# Designing a minibinder against a MarR family transcriptional regulator

Target, from Prosthecochloris: MTRYTIEKHVIYRFEEALDTGVVFHAHRKKAMMISVFTCMVLSLLDDTPLSPGEISYRTGIESSEVENIIEILVREHYVQACCRSDNHEN

Starting binder: SSSSEVKKEAIKSLLEIIDSALEGGEGEESESEEYAYIAFAALILFSDDEEERESFFSSLSSLSSSEMRKKLKQMKKILEYMLEDLENQ

Computed backbone of the complex, before any changes:
């Protein structure tokens, strides 16, 4: 069971009027457009480290979709695994 | 608290990107796409004018280089004001 957390220096906001949001990494100077589901995942991980299963349970989002969202966020450096202090993932 | 600090960091980083874009002048297509992303990110994150955000989003694909530069300058003023406000609290 791997838990994830939001990376430091990351800010995000969802704009309901546009049905779209943004996540921005202040140090990498990179932005990405995000869905409402991705914003929900980020907001939970901003609050506390969670596994994909725990996120799926809390949000009702299908677990395979949550896993896909997490994979993208980790690949793009907005989220990281936090289960092992000496494990560096990019 | 910690949200305020990340907000300041984001504003400073966006200002650096905007300043670089404005100093670069007549960039080509690849830089234009990056500037559109940055302008959009800044609007979503920090603008409190819903009509401005919606208007910009609907016209994004048709903005000229001159119009995009004007938008970047407008965003710079907003971000500078917000940064000053956050630093004075």
């Amino acid at each position: 069971m791997t838990r994830y957390t939001i990376e430091k220096h990351v800010i995000y906001r969802f704009e309901e009027a546009l049905d779209t949001g943004v996540v921005f990494h202040a140090h990498r100077k990179k932005a990405m457009m995000i869905s409402v589901f991705t914003c929900m995942v980020l907001s939970l991980l901003d609050d506390t480290p969670l596994s994909p299963g725990e996120i799926s349970y809390r949000t009702g989002i299908e677990s395979s979709e949550v896993e896909n969202i997490i994979e993208i966020l980790v690949r793009e450096h907005y989220v990281q695994a936090c289960c092992r202090s000496d494990n560096h993932e990019n | 608290s910690s949200s305020s600090e990340v907000k300041k960091e984001a504003i400073k980083s966006l200002l650096e990107i905007i300043d670089s874009a404005l100093e670069g002048g007549e960039g080509e297509e690849s830089e234009s796409e990056e500037y559109a992303y940055i302008a959009f990110a800044a609007l979503i994150l920090f603008s409190d004018d819903e009509e401005e955000r919606e208007s910009f989003f609907s016209s994004l694909s048709s903005l000229s280089s001159s119009e995009m530069r004007k938008k970047l300058k407008q965003m710079k003023k907003i971000l500078e004001y917000m940064l000053e406000d956050l630093e004075n609290q």

Nothing here is measured in a lab: every structure and every outcome is a computed prediction.

## Candidate 1

Q: Binder I44, in helix 2, rests against target R13, E15 and V22, and its backbone hydrogen-bonds to R13. What does I44W do?

A: The candidate is predicted to bind far more weakly, with no reliable placement on the target. Tryptophan is probably too bulky for this spot. The starting design remains the current lead.

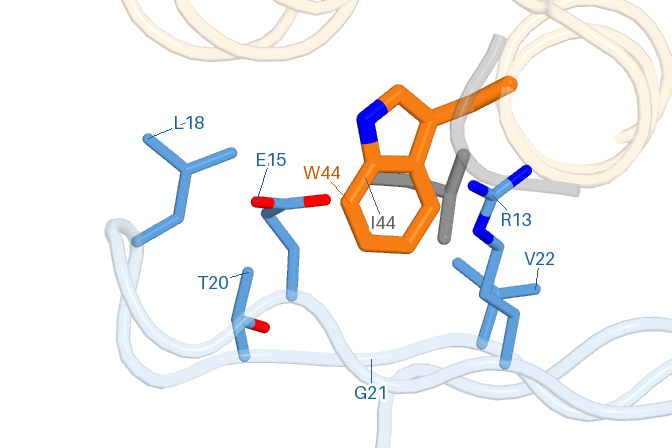
I44W near target R13, E15 and V22, with the old side chain gray, the new one orange and target residues blue. Here and below, any dashes link polar atoms that lie close in one sampled model; the text counts only contacts that most of the models share.

## Candidate 2

Q: K7, in the binder's helix 1, only grazes target I11. How does K7Y fare?

A: Predicted binding is reduced, so the mutation is dropped. Tyrosine also just grazes I11, while binder V6 and A10 gain contact with it. These contacts do not explain the decline.

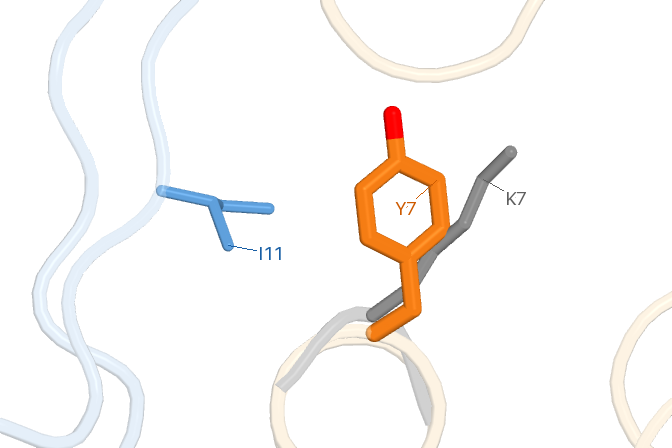
K7Y beside target I11.

## Candidate 3

Q: Binder F57, in helix 3, lies against target L18. What follows from F57W?

A: Predicted binding is essentially unchanged, and F57 stays. Tryptophan keeps L18 and also reaches target M33, suggesting room for a larger ring but little reward.

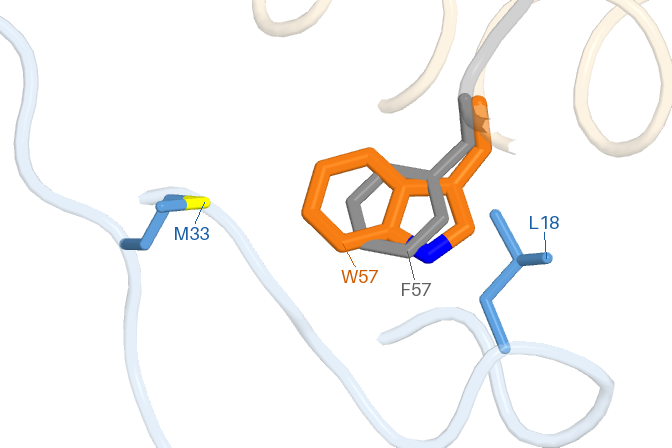
F57W with target L18 and M33.

## Candidate 4

Q: Binder K7 brushes target I11, while F40 in helix 2 covers target L18, T20 and M33. What about K7L with F40L?

A: The pair is predicted to destabilize the complex greatly and is discarded. L7 has no lasting contact and L40 keeps only M33, although binder E9 picks up target A26 and H27. Losing the ring's broad coverage is a plausible cause, but neither mutation is tested alone.

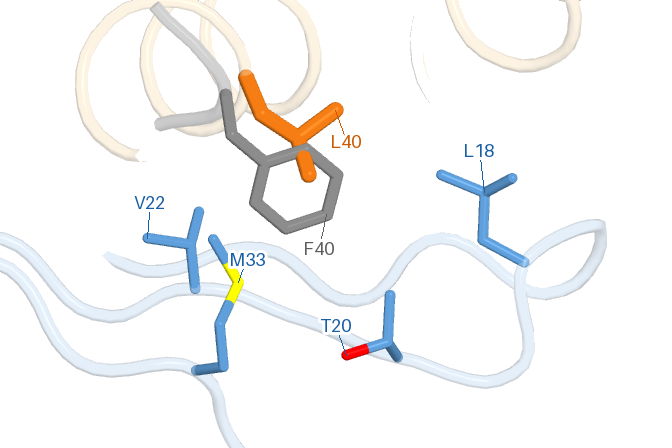
F40L among target L18, T20, V22 and M33.

## Candidate 5

Q: Binder I44 contacts target R13, E15 and V22, and E54 in helix 3 skims target A17 and L18. How do I44N and E54L perform together?

A: They are far inferior by the score, and the current lead stands. L54 settles against A17 and L18, but N44 retains only the backbone hydrogen bond to R13, and binder F40 loses its three partners. Polar asparagine may be a poor substitute for isoleucine's hydrophobic packing.

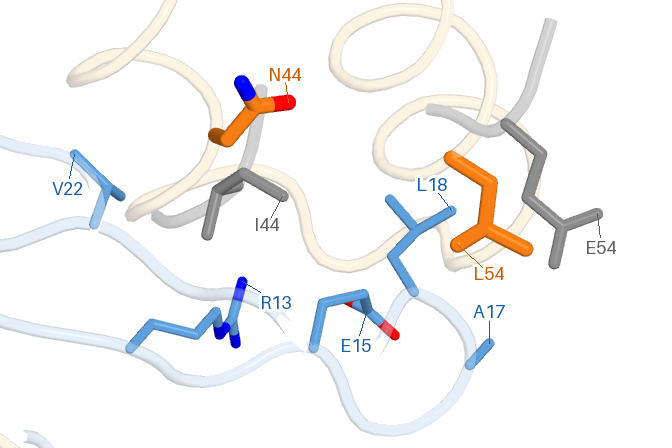
I44N and E54L near target R13, E15, A17, L18 and V22.

## Candidate 6

Q: Binder K7 lightly touches target I11, as E54 does target A17 and L18. What happens with K7Q and E54L?

A: This candidate is predicted to bind more tightly and becomes the current lead. Q7 remains peripheral, while L54 packs against A17 and L18. Leucine should suit those nonpolar residues better than glutamate, though K7Q may also contribute. The result points toward I44N as the liability in candidate 5.

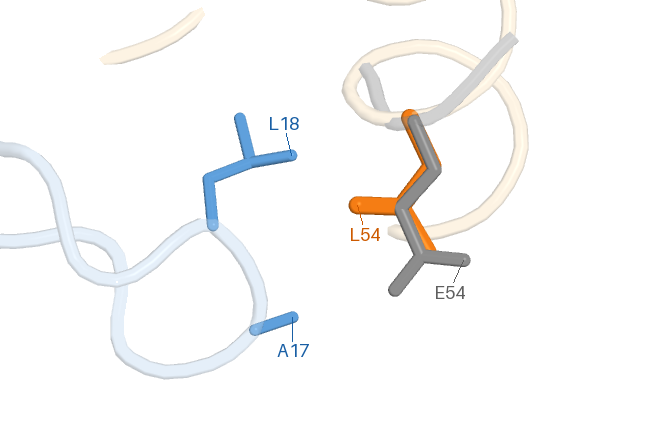
E54L beside target A17 and L18.

## Candidate 7

Q: Binder R53, in helix 3, forms a salt bridge with target E15 but sits near the positive target R13. What does R53K do?

A: Predicted binding is improved, making this the current lead. Lysine keeps the salt bridge and packs against E15, still near R13. Binder D48 gains a salt bridge to R13, while L54 loses target A17. The smaller charged group may fit better between the two target charges.

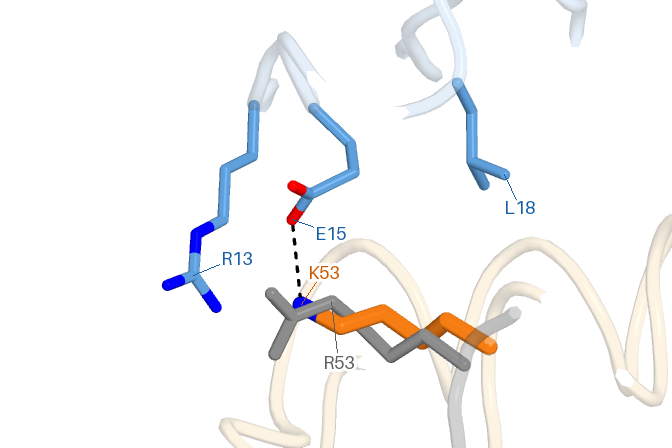
R53K with target R13, E15 and L18.

## Candidate 8

Q: Binder L14 touches target F24, E16 pairs with target K29, I44 contacts target R13, E15 and V22, and E50 lies near target E15. What comes of L14R, E16S, I44K and E50D?

A: Predicted binding is sharply reduced, with no dependable pose, and the set is rejected. Putting charges at two hydrophobic contacts is a likely cause, though the four effects cannot be separated.

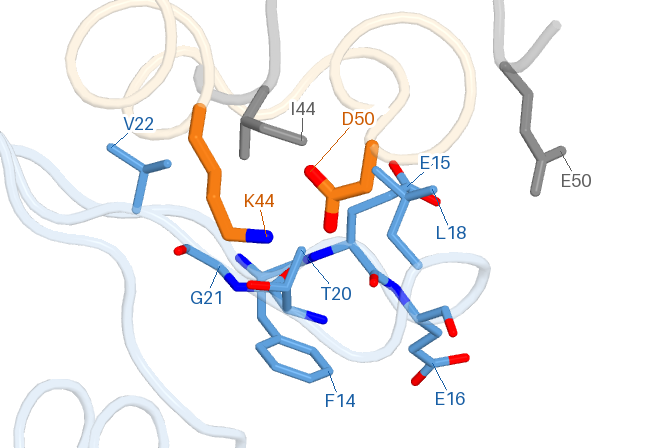
I44K and E50D laid onto the earlier design's pose, near target E15, L18 and V22.

## Candidate 9

Q: Binder S13, in helix 1, nestles against target F24, A26 and K29 and hydrogen-bonds to the A26 backbone. How does S13A compare?

A: It is about level by the score and is not adopted. Alanine keeps all three packing contacts, so the hydrogen bond appears dispensable.

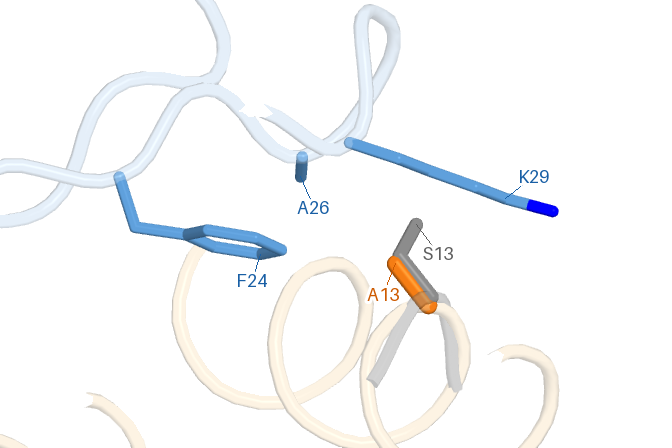
S13A with target F24, A26 and K29.

## Candidate 10

Q: Binder E9 hydrogen-bonds to target H9, F40 covers target L18 and M33, E50 is near target E15, and K53 pairs with E15. What do E9K, F40N, E50H and K53N do?

A: The candidate is predicted to bind much more weakly and has no convincing pose, so it is set aside. Removing an aromatic contact and a salt bridge together could account for this, but no single mutation can be blamed.

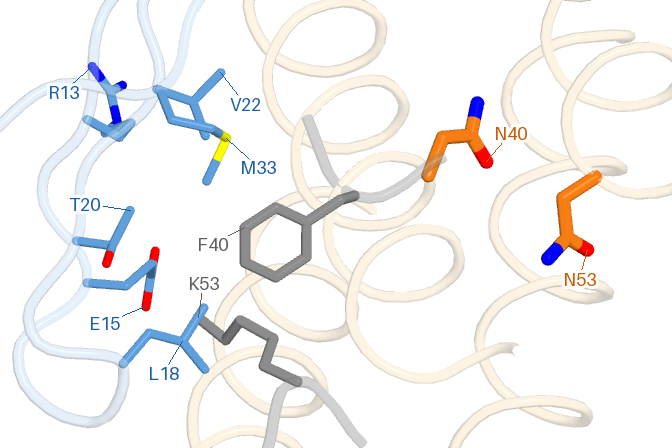
F40N and K53N near target R13, E15, L18 and M33.

## Candidate 11

Q: Binder S13 meets target F24, A26 and K29, whereas L43 in helix 2 has no persistent target contact. What about S13A with L43I?

A: Predicted binding stays about the same, as does the current lead. A13 again preserves the packing, and I43 makes no lasting contact, which may be why the swap matters little.

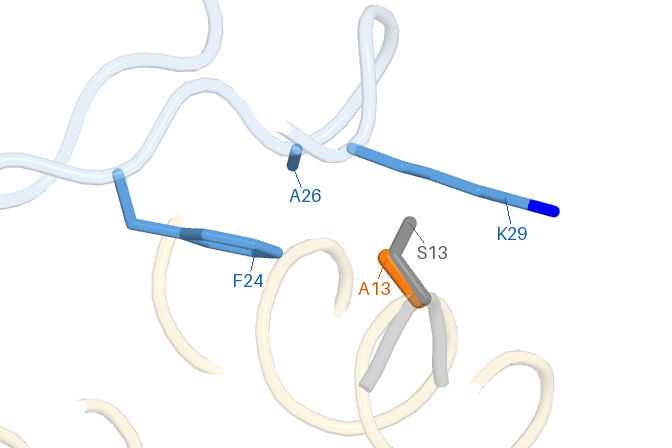
S13A beside target F24, A26 and K29.

## Candidate 12

Q: Binder I17, in helix 1, leans on target F24 and K29. What is the effect of I17L?

A: Predicted binding is practically unchanged, and I17 stays. Leucine reaches the same partners, with small contact gains and losses elsewhere. Either hydrophobic shape seems to serve.

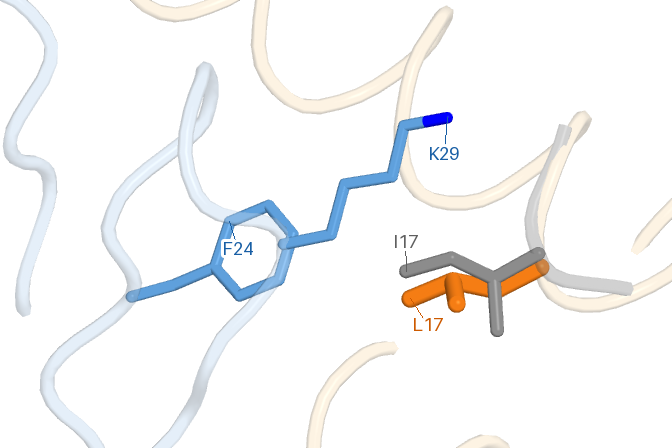
I17L with target F24 and K29.

## Candidate 13

Q: Binder A10, in helix 1, sits against target F24. How does A10V fare?

A: It is predicted to destabilize the complex substantially and is dropped. Valine touches both F24 and target I11, but binder L45 loses F24, and binder S47 loses a backbone hydrogen bond to target R13. The branched side chain probably crowds a tight junction.

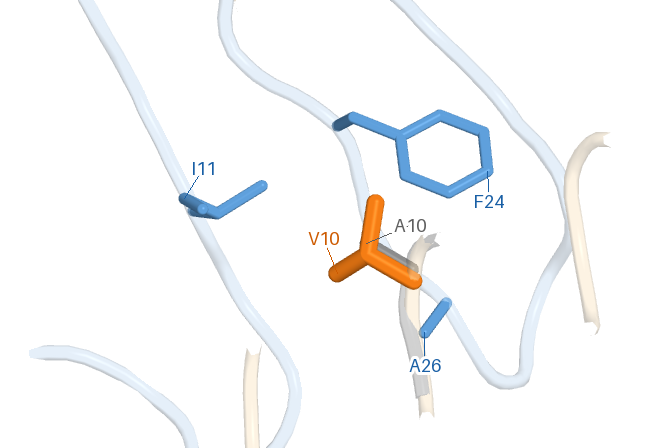
A10V near target I11, F24 and A26.

## Candidate 14

Q: Binder E9 contacts target H9, S13 meets target F24, A26 and K29, E16 pairs with K29, and F40 covers target L18 and M33. What follows from E9I, S13D, E16V and F40W?

A: The result is far inferior by the score, lacks a trustworthy pose and is discarded. Aspartate beside F24, a larger ring at 40 or lost polar contacts could each contribute.

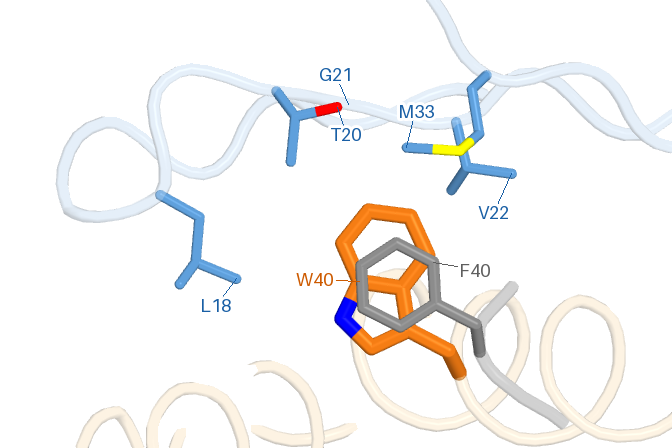
F40W among target L18, T20, V22 and M33.

## Candidate 15

Q: Binder L14 touches target F24, Y37 touches target M33, and L54 touches target L18. L45 spans target I11, Y12, V22 and F24, with a backbone hydrogen bond to R13. What do L14M, Y37N, L45A and L54W do?

A: Predicted binding is greatly reduced, so none is kept. M14 holds F24, and W54 reaches target A17 and L18. However, N37 only brushes target A31, A45 only brushes I11 and R13, and binder I44 and S47 lose their backbone bonds to R13. Shrinking the well-connected L45 is a leading suspect, though it is not tested alone.

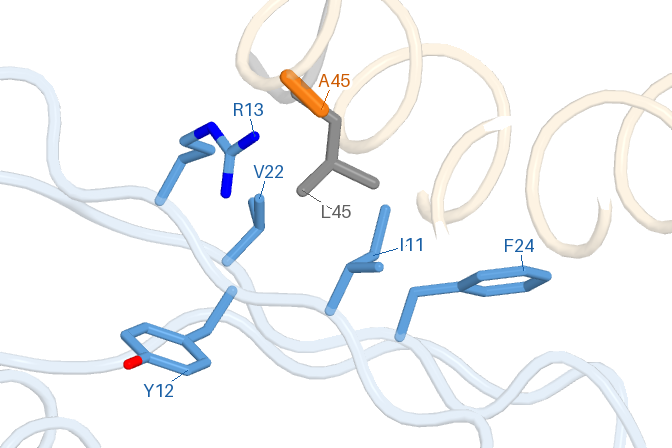
L45A with target I11, Y12, R13, V22 and F24.

## Candidate 16

Q: In helix 2, binder Y37 contacts target M33, and F40 contacts target L18 and M33. How do Y37M and F40Y compare?

A: Predicted binding is roughly unchanged, and the current lead stays. M37 adds target A31. Y40 keeps M33 and trades L18 for packing and a hydrogen bond with target T20, while binder S47 loses its bond to target R13. Gains and losses may cancel.

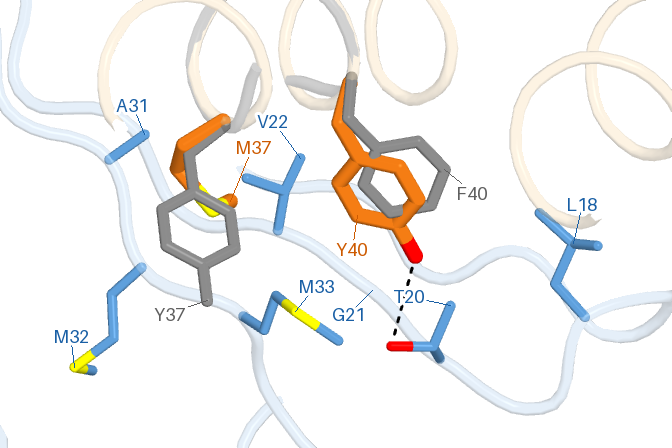
F40Y and Y37M near target L18, T20, A31 and M33.

## Candidate 17

Q: Binder E16, in helix 1, packs against target K29 and forms a salt bridge with it. What does E16Q do?

A: The two designs are about even by the score, so E16 remains. Glutamine hydrogen-bonds to K29, suggesting that a neutral polar partner suffices.

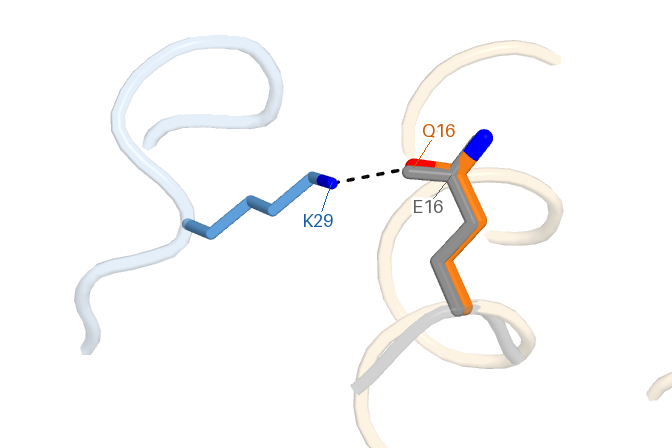
E16Q beside target K29.

## Candidate 18

Q: Binder S13 meets target F24, A26 and K29, I17 meets F24 and K29, and Y37 touches target M33. N88, in helix 4, has no lasting target contact. What happens with S13A, I17L, Y37M and N88S?

A: The combination is predicted to bind more tightly and becomes the current lead. A13 and L17 preserve the packing, and S88 still has no steady partner. M37 extends across target A31, M32 and M33, and binder F40 gains target V22 as A41 loses it. Flexible methionine may suit this nonpolar strand, but the first three mutations all appeared in neutral candidates, so none earns sole credit.

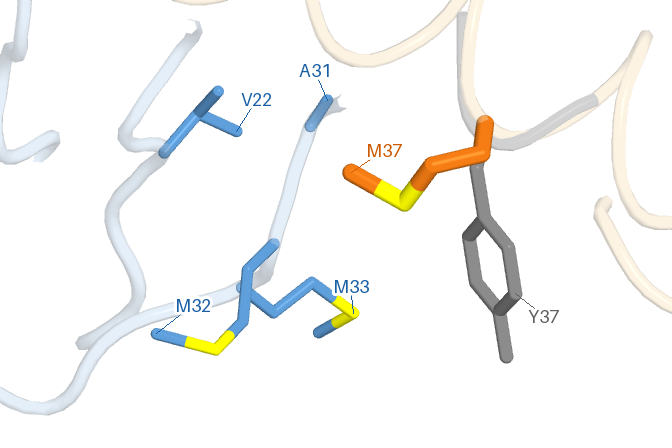
Y37M with target V22, A31, M32 and M33.

## The final design

Candidate 18 is the best overall, carrying K7Q, S13A, I17L, Y37M, R53K, E54L and N88S. It is predicted to bind far more tightly than the starting binder, with a confidently modelled interface.

Final binder: SSSSEVQKEAIKALLELIDSALEGGEGEESESEEYAMIAFAALILFSDDEEEKLSFFSSLSSLSSSEMRKKLKQMKKILEYMLEDLESQ

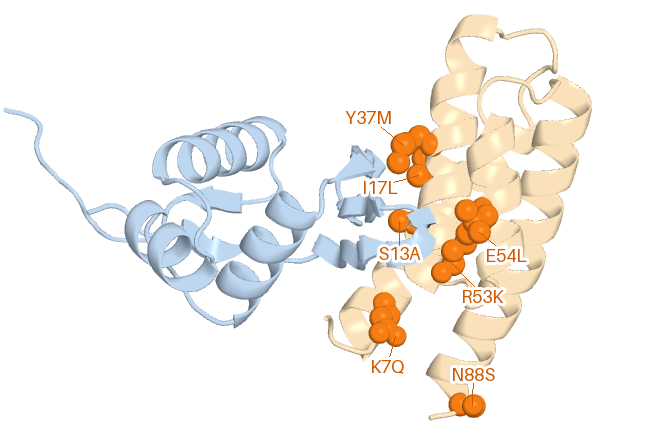
The final complex, with the target pale blue, the binder pale orange and side chains that differ from the start as orange spheres.

## What this target wants

The predictions favor hydrophobic coverage of the target's strands. Binder I44 and L45 sit centrally, over target I11 to E15, V22 and F24, and medium-sized aliphatic side chains suit them. Around F24, the predictions favor alanine at binder position 10, alanine or serine at 13, leucine at 14, and leucine or isoleucine at 17.

Toward target L18 and M33, the favored residues are phenylalanine or possibly tyrosine at 40, leucine at 54 and an aromatic ring at 57, with methionine fitting at 37. Among polar contacts, lysine at 53 is preferred to arginine opposite target E15, and either glutamate or glutamine at 16 serves target K29.

The clearest things to avoid are extra bulk at binder positions 10 and 44 and tyrosine at 7. Polar residues at 44, nonaromatic residues or tryptophan at 40, and alanine at 45 also look unfavorable, although that evidence comes only from combined mutations.